Reshaping an antibody Fv against ThiS

A phenylalanine in a loop of ThiS, a bacterial sulfur carrier protein, offers an aromatic ring beside strands bearing small and branched hydrophobic residues. An antibody Fv was edited against this surface, one round at a time. Every structure and outcome here is a computed prediction, with no affinity measurement behind it.

The target sequence was: MNITVNGESKELEESVTVATLMDQLGYTGNIGAVAVNMSFIPSDKYRETVLKEGDEVEILAPVCGG

The starting Fv was: VH: QVQLVQSGAEVRKPGASVKVSCKASGDVSTYRYISWVRQAPGQGLEWMGSIVLINGFAAYAQKFQGRVTITADESTSTAYMELSSLRSEDTAIYYCAREGLRPNNFGSWGKGTLVTVSS VL: DIQMTQSPSTLSASIGDRVTITCRASEGIRHRLAWYQQKPGKAPKLLIYKASNLESGAPSRFSGSGSGTDFTLTISSLQPDDFATYYCQQYGLRTSTFGGGTKLEIK

A model of the two together, with the target as the first chain:
Amino acid sequence: MNITVNGESKELEESVTVATLMDQLGYTGNIGAVAVNMSFIPSDKYRETVLKEGDEVEILAPVCGG
Amino acid sequence: QVQLVQSGAEVRKPGASVKVSCKASGDVSTYRYISWVRQAPGQGLEWMGSIVLINGFAAYAQKFQGRVTITADESTSTAYMELSSLRSEDTAIYYCAREGLRPNNFGSWGKGTLVTVSS
Amino acid sequence: DIQMTQSPSTLSASIGDRVTITCRASEGIRHRLAWYQQKPGKAPKLLIYKASNLESGAPSRFSGSGSGTDFTLTISSLQPDDFATYYCQQYGLRTSTFGGGTKLEIK
């Protein structure tokens, strides 16, 4: 399936969760704020939020190392 | 209900800086994102920038990049906007707002903070 | 930054009229568009979000339509309380832009 992450296209396996996406992108813990289709996802909902074709994901976090 | 309480009116001379505060009260778990919007006398609305309260991530309109700094104190649910190198054209009402990410908790605006820049 | 072109800039209408205000984005914004009402001396008030969703407490005579680049706010039958300035806004977490506004005046 294809989604966008921070404005860039990304191809994922089907049924990827927000939690899995965050792991694949190298984010650890709950330091980021994540919105799917302009709705913020609480960090305790990452594991149950399944991404679908065409979803727009924004990960709003400080620059890594900064 | 959420209320956004802004600091009081400011008068500054050209070249100075101003810092305006915006405190959110109520259920802050749904108010993670605060925008700053200004309106000069007789003019339209102008988005300046925004901040995510929990982690301090800020974004700025291109026009204000380099002159505006938006910060937050998550523990007090307060955002701050600082505008430097003030000019007379910066005379405006400065609003903070929580933009509508969810239908039943968004669309809250502060009452505005008048900033007057005059010699 | 995305540009938002709002028209008309001024509109004269009578109580009971159907009013249409338009907004065009310089690039596709899907449904990320809001409409605001502002009265003199007051902060703006959200009317419509996600292009067509009526904000809680807003009168049902207001409706929004459109997607992509072309959006419309409609007031089905003007009331005295509706004379105000209206703004569209494209909204995103990294950037946002307001239209230039439409002043709706009594004829």
């Amino acid at each position: 399936m294809n989604i966008t992450v921070n404005g860039e296209s990304k191809e994922l396996e089907e049924s990827v969760t927000v939690a899995t996406l965050m792991d694949q992108l190298g984010y650890t813990g709950n330091i980021g704020a994540v919105a799917v289709n302009m709705s913020f996802i609480p960090s305790d909902k990452y594991r149950e939020t399944v991404l679908k074709e065409g979803d727009e994901v924004e990960i709003l976090a400080p620059v890594c190392g900064g | 209900q959420v209320q956004l309480v802004q600091s009081g009116a400011e008068v500054r001379k050209p070249g100075a800086s101003v810092k305006v505060s915006c405190k959110a009260s109520g259920d802050v778990s749904t108010y993670r994102y605060i925008s700053w919007v200004r309106q000069a006398p007789g003019q339209g609305l102008e988005w300046m920038g925004s901040i995510v309260l929990i982690n301090g991530f800020a974004a700025y309109a291109q026009k204000f990049q380099g002159r505006v700094t938006i910060t937050a104190d998550e523990s007090t649910s307060t955002a701050y906007m600082e505008l430097s190198s003030l000019r007379s054209e910066d005379t405006a009402i400065y609003y903070c707002a929580r933009e509508g990410l969810r239908p039943n908790n968004f669309g809250s605006w502060g009452k505005g903070t008048l900033v007057t820049v005059s010699s | 930054d995305i540009q938002m072109t709002q028209s008309p800039s001024t509109l004269s209408a009578s109580i009971g009229d159907r009013v249409t205000i338009t907004c065009r984005a310089s690039e596709g914004i899907r449904h990320r568009l809001a409409w605001y009402q502002q009265k003199p001396g007051k902060a703006p008030k959200l009317l419509i979000y996600k292009a067509s969703n009526l904000e809680s407490g807003a009168p049902s005579r207001f409706s929004g339509s459109g997607s992509g680049t072309d959006f419309t706010l409609t007031i089905s039958s003007l009331q005295p309380d509706d004379f105000a300035t209206y703004y569209c806004q494209q909204y995103g977490l990294r950037t946002s832009t307001f239209g230039g506004g439409t002043k709706l005046e009594i004829k």

Residues are numbered sequentially along each chain, not by an antibody scheme. Binder residues are marked VH or VL, and all others belong to ThiS.

The first round combined VH V52L in CDR-H2 with VH L101D in CDR-H3, a pair predicted to enhance affinity over the starting Fv. That Fv had no dependable placement on ThiS. Now VH Leu52 rested against Phe40, a natural partner for a longer hydrophobic side chain, while VH Asp101 only grazed Met38 and Ser39. Both swaps were kept, though their separate effects were unknown.

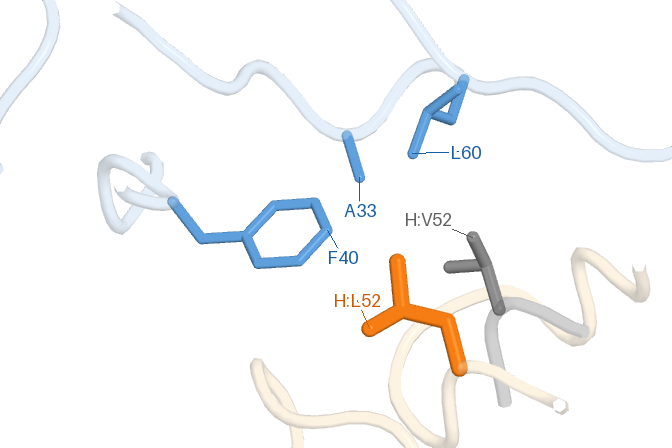
VH V52L is shown near Ala33, Phe40 and Leu60, with the old side chain gray, the new one orange and target residues blue. Each close-up shows one of several predicted models, with close polar atoms joined by dashes; a bond that most other predictions lack is treated as absent in the text.

With VL L93Q in CDR-L3, the binder was expected to hold ThiS far less avidly than the best design so far. VL Leu93 had packed against Ala35, Met38, Phe40 and Glu58, whereas the glutamine variant could not be placed reliably. A polar amide probably suited this largely nonpolar patch poorly, and leucine stayed.

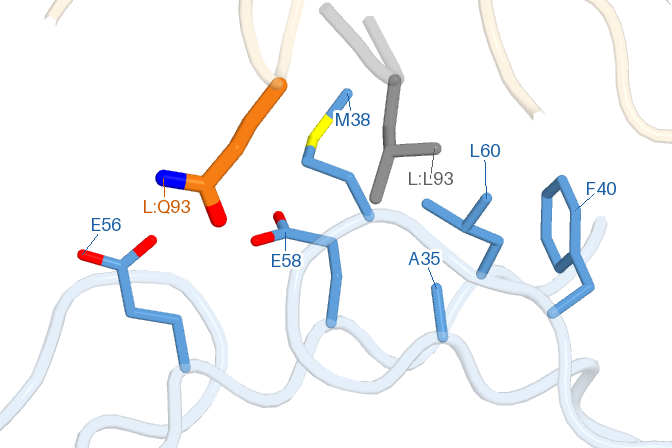
VL L93Q is laid onto the earlier pose, near Ala35, Met38, Phe40 and Glu58.

Once the binder acquired VH Y33F in CDR-H1, the modelled complex became more stable. The tyrosine had contacted Phe40, and the phenylalanine reached Leu60 as well. Removing the hydroxyl may have let the ring settle between these hydrophobic neighbors. Elsewhere, VL Arg94 gained a hydrogen bond to Asn6 and VL Leu93 lost touch with Ala35. The swap was carried forward.

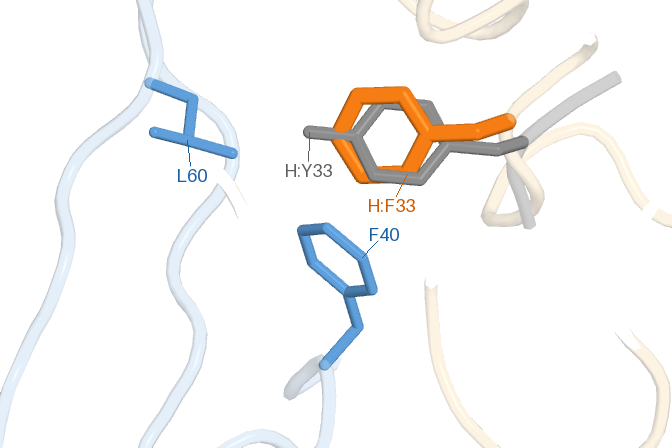
VH Y33F is shown with Phe40 and Leu60.

VH F57I in CDR-H2, compared with the best design so far, was predicted to reduce affinity sharply. VH Phe57 had lain against Leu60 and Ala61, and with isoleucine no convincing binding arrangement emerged. At this stage the interface may have depended on the broad ring, which was retained.

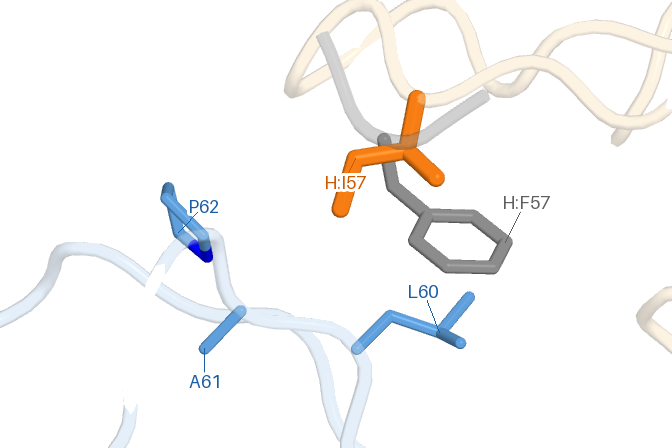
VH F57I is shown beside Leu60, Ala61 and Pro62.

With VH F57I joined by VL G92S in CDR-L3, the Fv was expected to bind less avidly than the best design so far. VH Ile57 met Leu60 and Pro62 instead of Leu60 and Ala61, and VL Ser92 brushed Glu58 where glycine had brushed Met38. VL Lys50 and VL Leu93 gained packing, but VH Asn55 lost Pro62 and its hydrogen bond to the Leu60 backbone, and VL Arg30 lost a salt bridge with Glu56. Those losses may have outweighed the gains, and neither swap was kept.

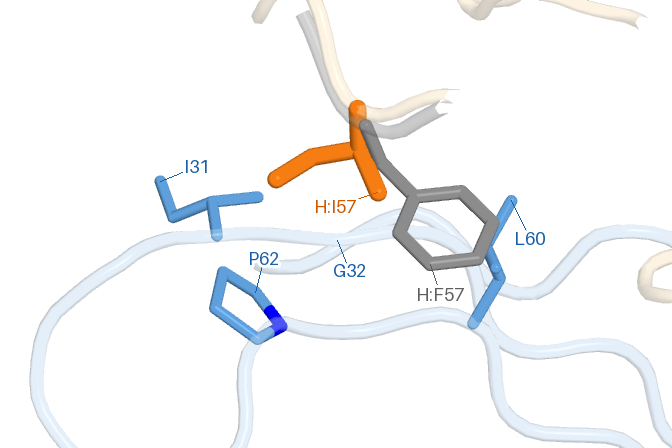
VH F57I is shown near Ile31, Gly32, Leu60 and Pro62, with the old binder laid onto the new pose.

Adding VH E99S in CDR-H3 and VL T95S in CDR-L3 gave a complex computed to be more stable. Neither position made lasting contact with ThiS before or after, so the effect was presumably indirect, perhaps smaller side chains letting the loops resettle. VH Asn55 left Leu60 and Pro62 to hydrogen-bond with the Gly32 backbone, VH Phe57 gained Gly32 and Pro62, and VL Leu93 released Met38. Both serines were adopted, with no way to divide the credit.

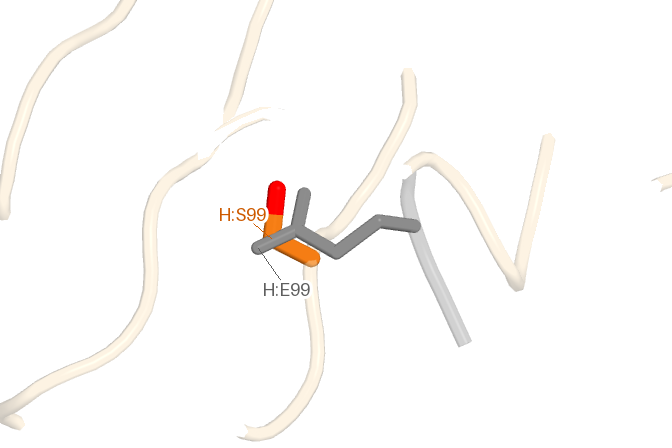
VH E99S is shown with no target residue close enough to draw.

The next round paired VH P103W in CDR-H3 with VL L93I and was predicted to reduce affinity greatly. VH Pro103 had sat against Ser39 and Phe40, while tryptophan reached Ala35 and Met38 and hydrogen-bonded to the Met38 backbone. VL Leu93 had by now spanned Ala33, Val34, Ala35, Phe40, Glu58, Ile59 and Leu60, with a hydrogen bond from its backbone to Glu58. Isoleucine kept only the packing on Glu58 and Leu60.

The Fv shifted, and CDR-H2 left Gly32 as VH Asn55 returned to the Leu60 backbone. New polar bonds from VL Arg94 to Asn6 and Glu58 apparently could not compensate for the lost fit, and the pair was discarded.

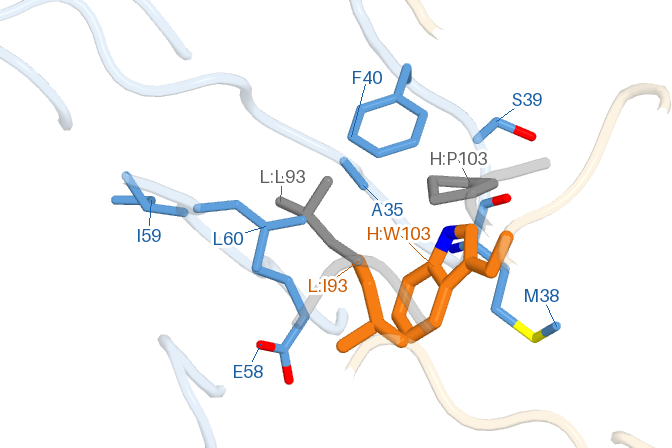
VL L93I and VH P103W are shown among Ala35, Met38, Ser39, Phe40, Glu58 and Leu60.

With VL R32Q in CDR-L1 and VL L93F, the binder was expected to grip ThiS less avidly. Like the arginine, VL Gln32 touched Met38, but being neutral it gave up the salt bridge with Glu56. VL Phe93 added Met38 while losing Ala33, Val34, Ile59 and the hydrogen bond to Glu58. The Fv moved and CDR-H2 again left Gly32, although VL Arg94 gained a salt bridge with Glu58. The lost charge, the bulkier ring or both could have been responsible, and neither swap was retained.

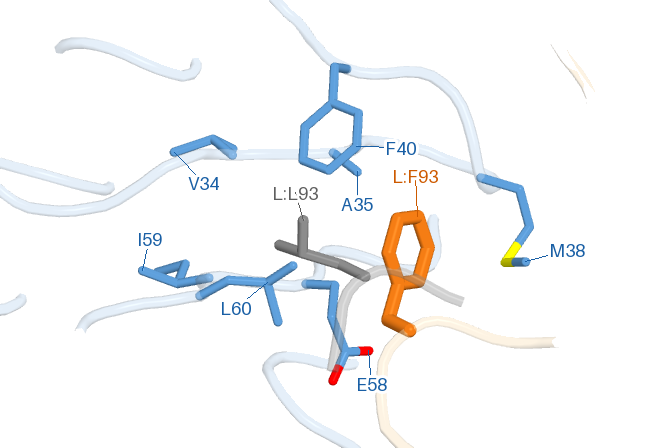
VL L93F is shown with Val34, Ala35, Met38, Phe40, Glu58, Ile59 and Leu60.

Restoring the original residues through VH L52V and VH D101L made the modelled complex less stable. VH Leu52 had packed against Ala33 and Phe40, whereas the shorter valine only skimmed Gly32, Ala33 and Leu60. VH Asp101 had by then formed a main-chain hydrogen bond with the Phe40 backbone, and leucine merely grazed Met38, Ser39 and Phe40. This supported the first round's pair, which stayed.

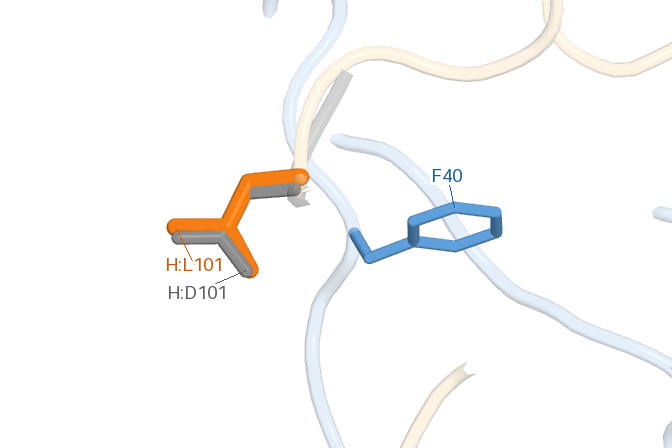
VH D101L is shown beside Phe40.

VL L93I alone was predicted to reduce affinity relative to the best design so far. Leucine's broad reach across the strands shrank to Met38, Glu58 and Leu60, the hydrogen bond to Glu58 disappeared, and CDR-H2 slipped off Gly32. Because the two residues are isomers, shape was the likely cause: isoleucine branches closer to the backbone and may not reach in as well. Leucine remained. The milder decline than with VH P103W present suggested that the tryptophan had added a cost of its own.

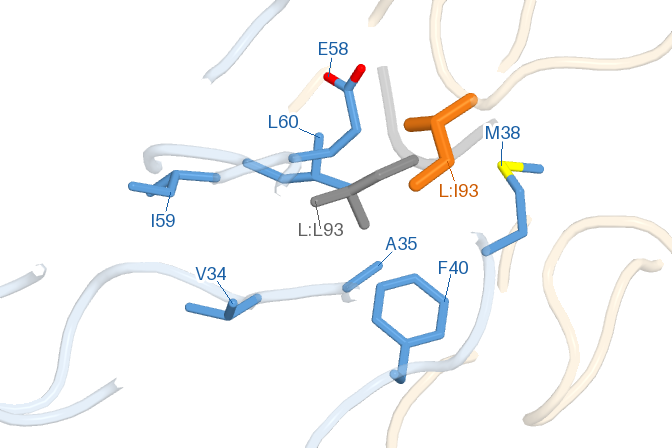
VL L93I is shown with Val34, Ala35, Met38, Phe40, Glu58, Ile59 and Leu60.

Carrying VL R32I, the Fv was expected to bind less avidly. Isoleucine preserved the contact with Met38 but could not replace the salt bridge to Glu56. The Fv shifted and CDR-H2 lost Gly32, while VH Tyr31 picked up Ala33 and VL Leu93 picked up Met38. Together with the glutamine variant, this suggested that the positive charge helped hold the Fv in position, and arginine was kept.

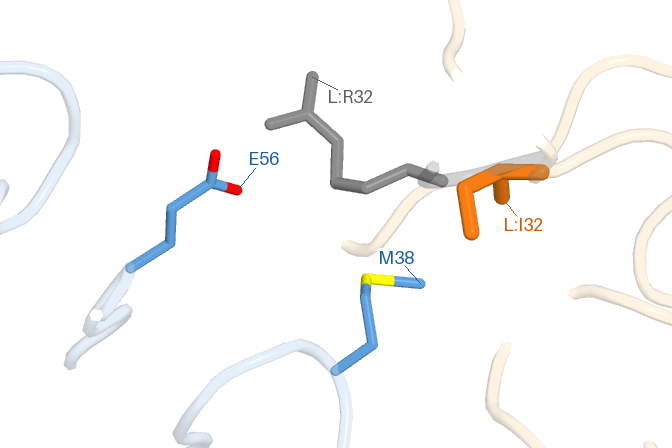
VL R32I is shown with Met38 and Glu56.

When the binder took on VH N55T in CDR-H2 and VL G92Y, the computed complex became much less stable. VH Asn55 had hydrogen-bonded to the Gly32 backbone and VL Gly92 had lightly touched Glu58, but the variant had no trustworthy placement. Threonine may have been too short to make that bond, or tyrosine may have crowded the loop beside VL Leu93. Both were dropped.

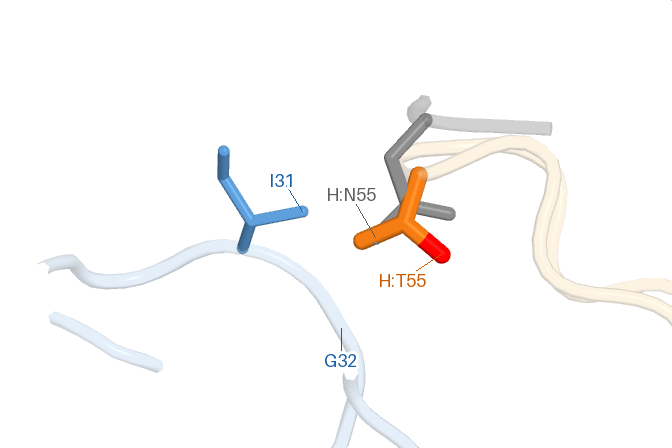
VH N55T is laid onto the earlier pose, near Ile31 and Gly32.

VH F57L with VL Y91F in CDR-L3 was predicted to leave affinity about the same. VH Leu57 kept the ring's contacts with Gly32, Ala61 and Pro62 and traded Ile31 for Leu60. VL Phe91 packed against Met38, which tyrosine had only brushed, and VL Arg94 gained Ile59. An aromatic ring no longer seemed essential at VH position 57, but the best design so far stood.

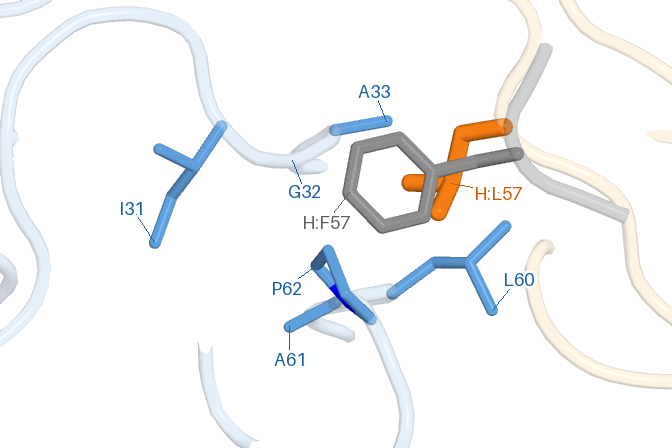
VH F57L is shown among Ile31, Gly32, Leu60, Ala61 and Pro62.

With VH F57I alone on the current background, the binder was expected to hold ThiS more avidly. Isoleucine likewise exchanged Ile31 for Leu60 while keeping Gly32, Ala61 and Pro62. VL Arg94 gained Ile59, and VH Leu52 lost Phe40. The swap was adopted. Since its earlier solo test, only VH E99S and VL T95S had been added, so that pair had probably repositioned CDR-H2 to suit a compact, branched side chain.

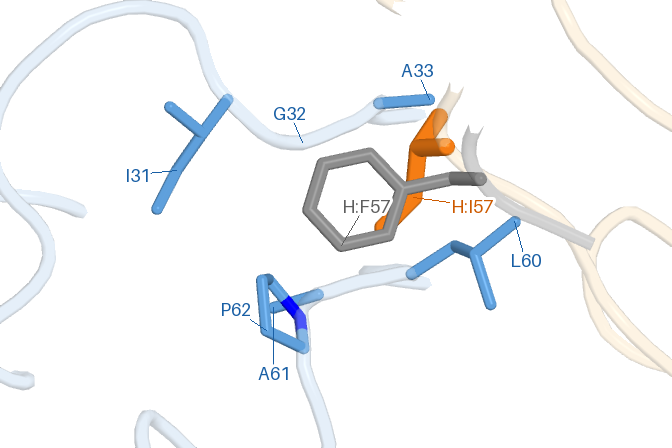
VH F57I is shown among Ile31, Gly32, Leu60, Ala61 and Pro62.

Given VH D101F, the modelled complex was less stable. The backbone hydrogen bond to Phe40 vanished, the ring made only glancing contact with Met38, Ser39 and Phe40, and VH Pro103 lost Ser39. Leucine had lacked the same bond. As it joined two backbones, aspartate probably helped by supporting the loop's shape, and it stayed.

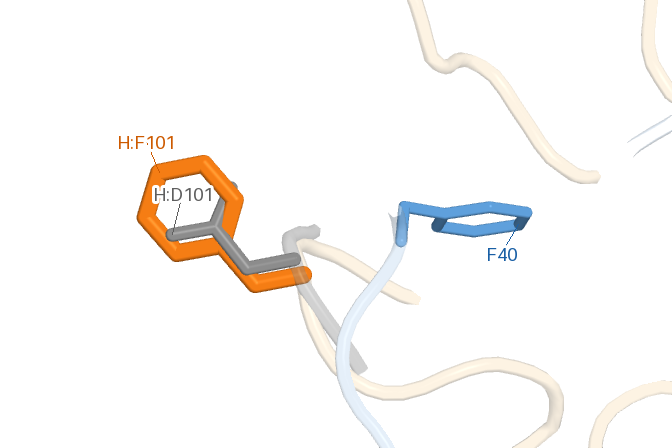
VH D101F is shown beside Phe40.

The best design overall carried VH Y33F, V52L, F57I, E99S and L101D, plus VL T95S. It was predicted to bind far better than the start, although confidence in its interface was only moderate.

Its sequence was: VH: QVQLVQSGAEVRKPGASVKVSCKASGDVSTYRFISWVRQAPGQGLEWMGSILLINGIAAYAQKFQGRVTITADESTSTAYMELSSLRSEDTAIYYCARSGDRPNNFGSWGKGTLVTVSS VL: DIQMTQSPSTLSASIGDRVTITCRASEGIRHRLAWYQQKPGKAPKLLIYKASNLESGAPSRFSGSGSGTDFTLTISSLQPDDFATYYCQQYGLRSSTFGGGTKLEIK

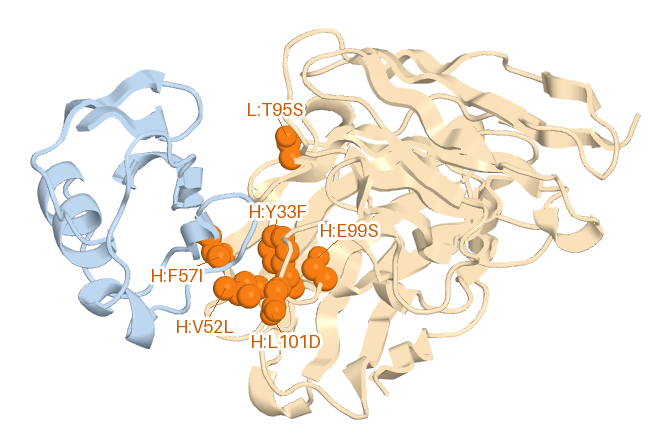
The final complex shows ThiS in pale blue and the Fv in pale orange, with side chains that differ from the start as orange spheres.

The predictions favored a binder that surrounded Phe40 and filled the neighboring strand surface with closely fitting hydrophobic side chains. VL Leu93 had the widest reach, and neither glutamine, isoleucine nor phenylalanine gave an improved design there. VH Tyr31, VH Phe33 and VH Pro103 enclosed Phe40, with phenylalanine preferred to tyrosine at VH position 33. VH Ile57 covered Gly32 and Leu60 through Pro62, but was favored only with VH Ser99 and VL Ser95 in place. VH Leu52 was supported only in company with VH Asp101.

Around this core, the models favored polar anchors: positive VL Arg32 opposite Glu56, VH Asn55 bonding to the Asn30 and Gly32 backbones, and VH Asp101 pairing its backbone with that of Phe40. They argued against a neutral residue at VL position 32 or a large hydrophobic one at VH position 101. Bulky aromatics at VH position 103 and VL position 92 also looked best avoided, although each was tested only alongside another swap.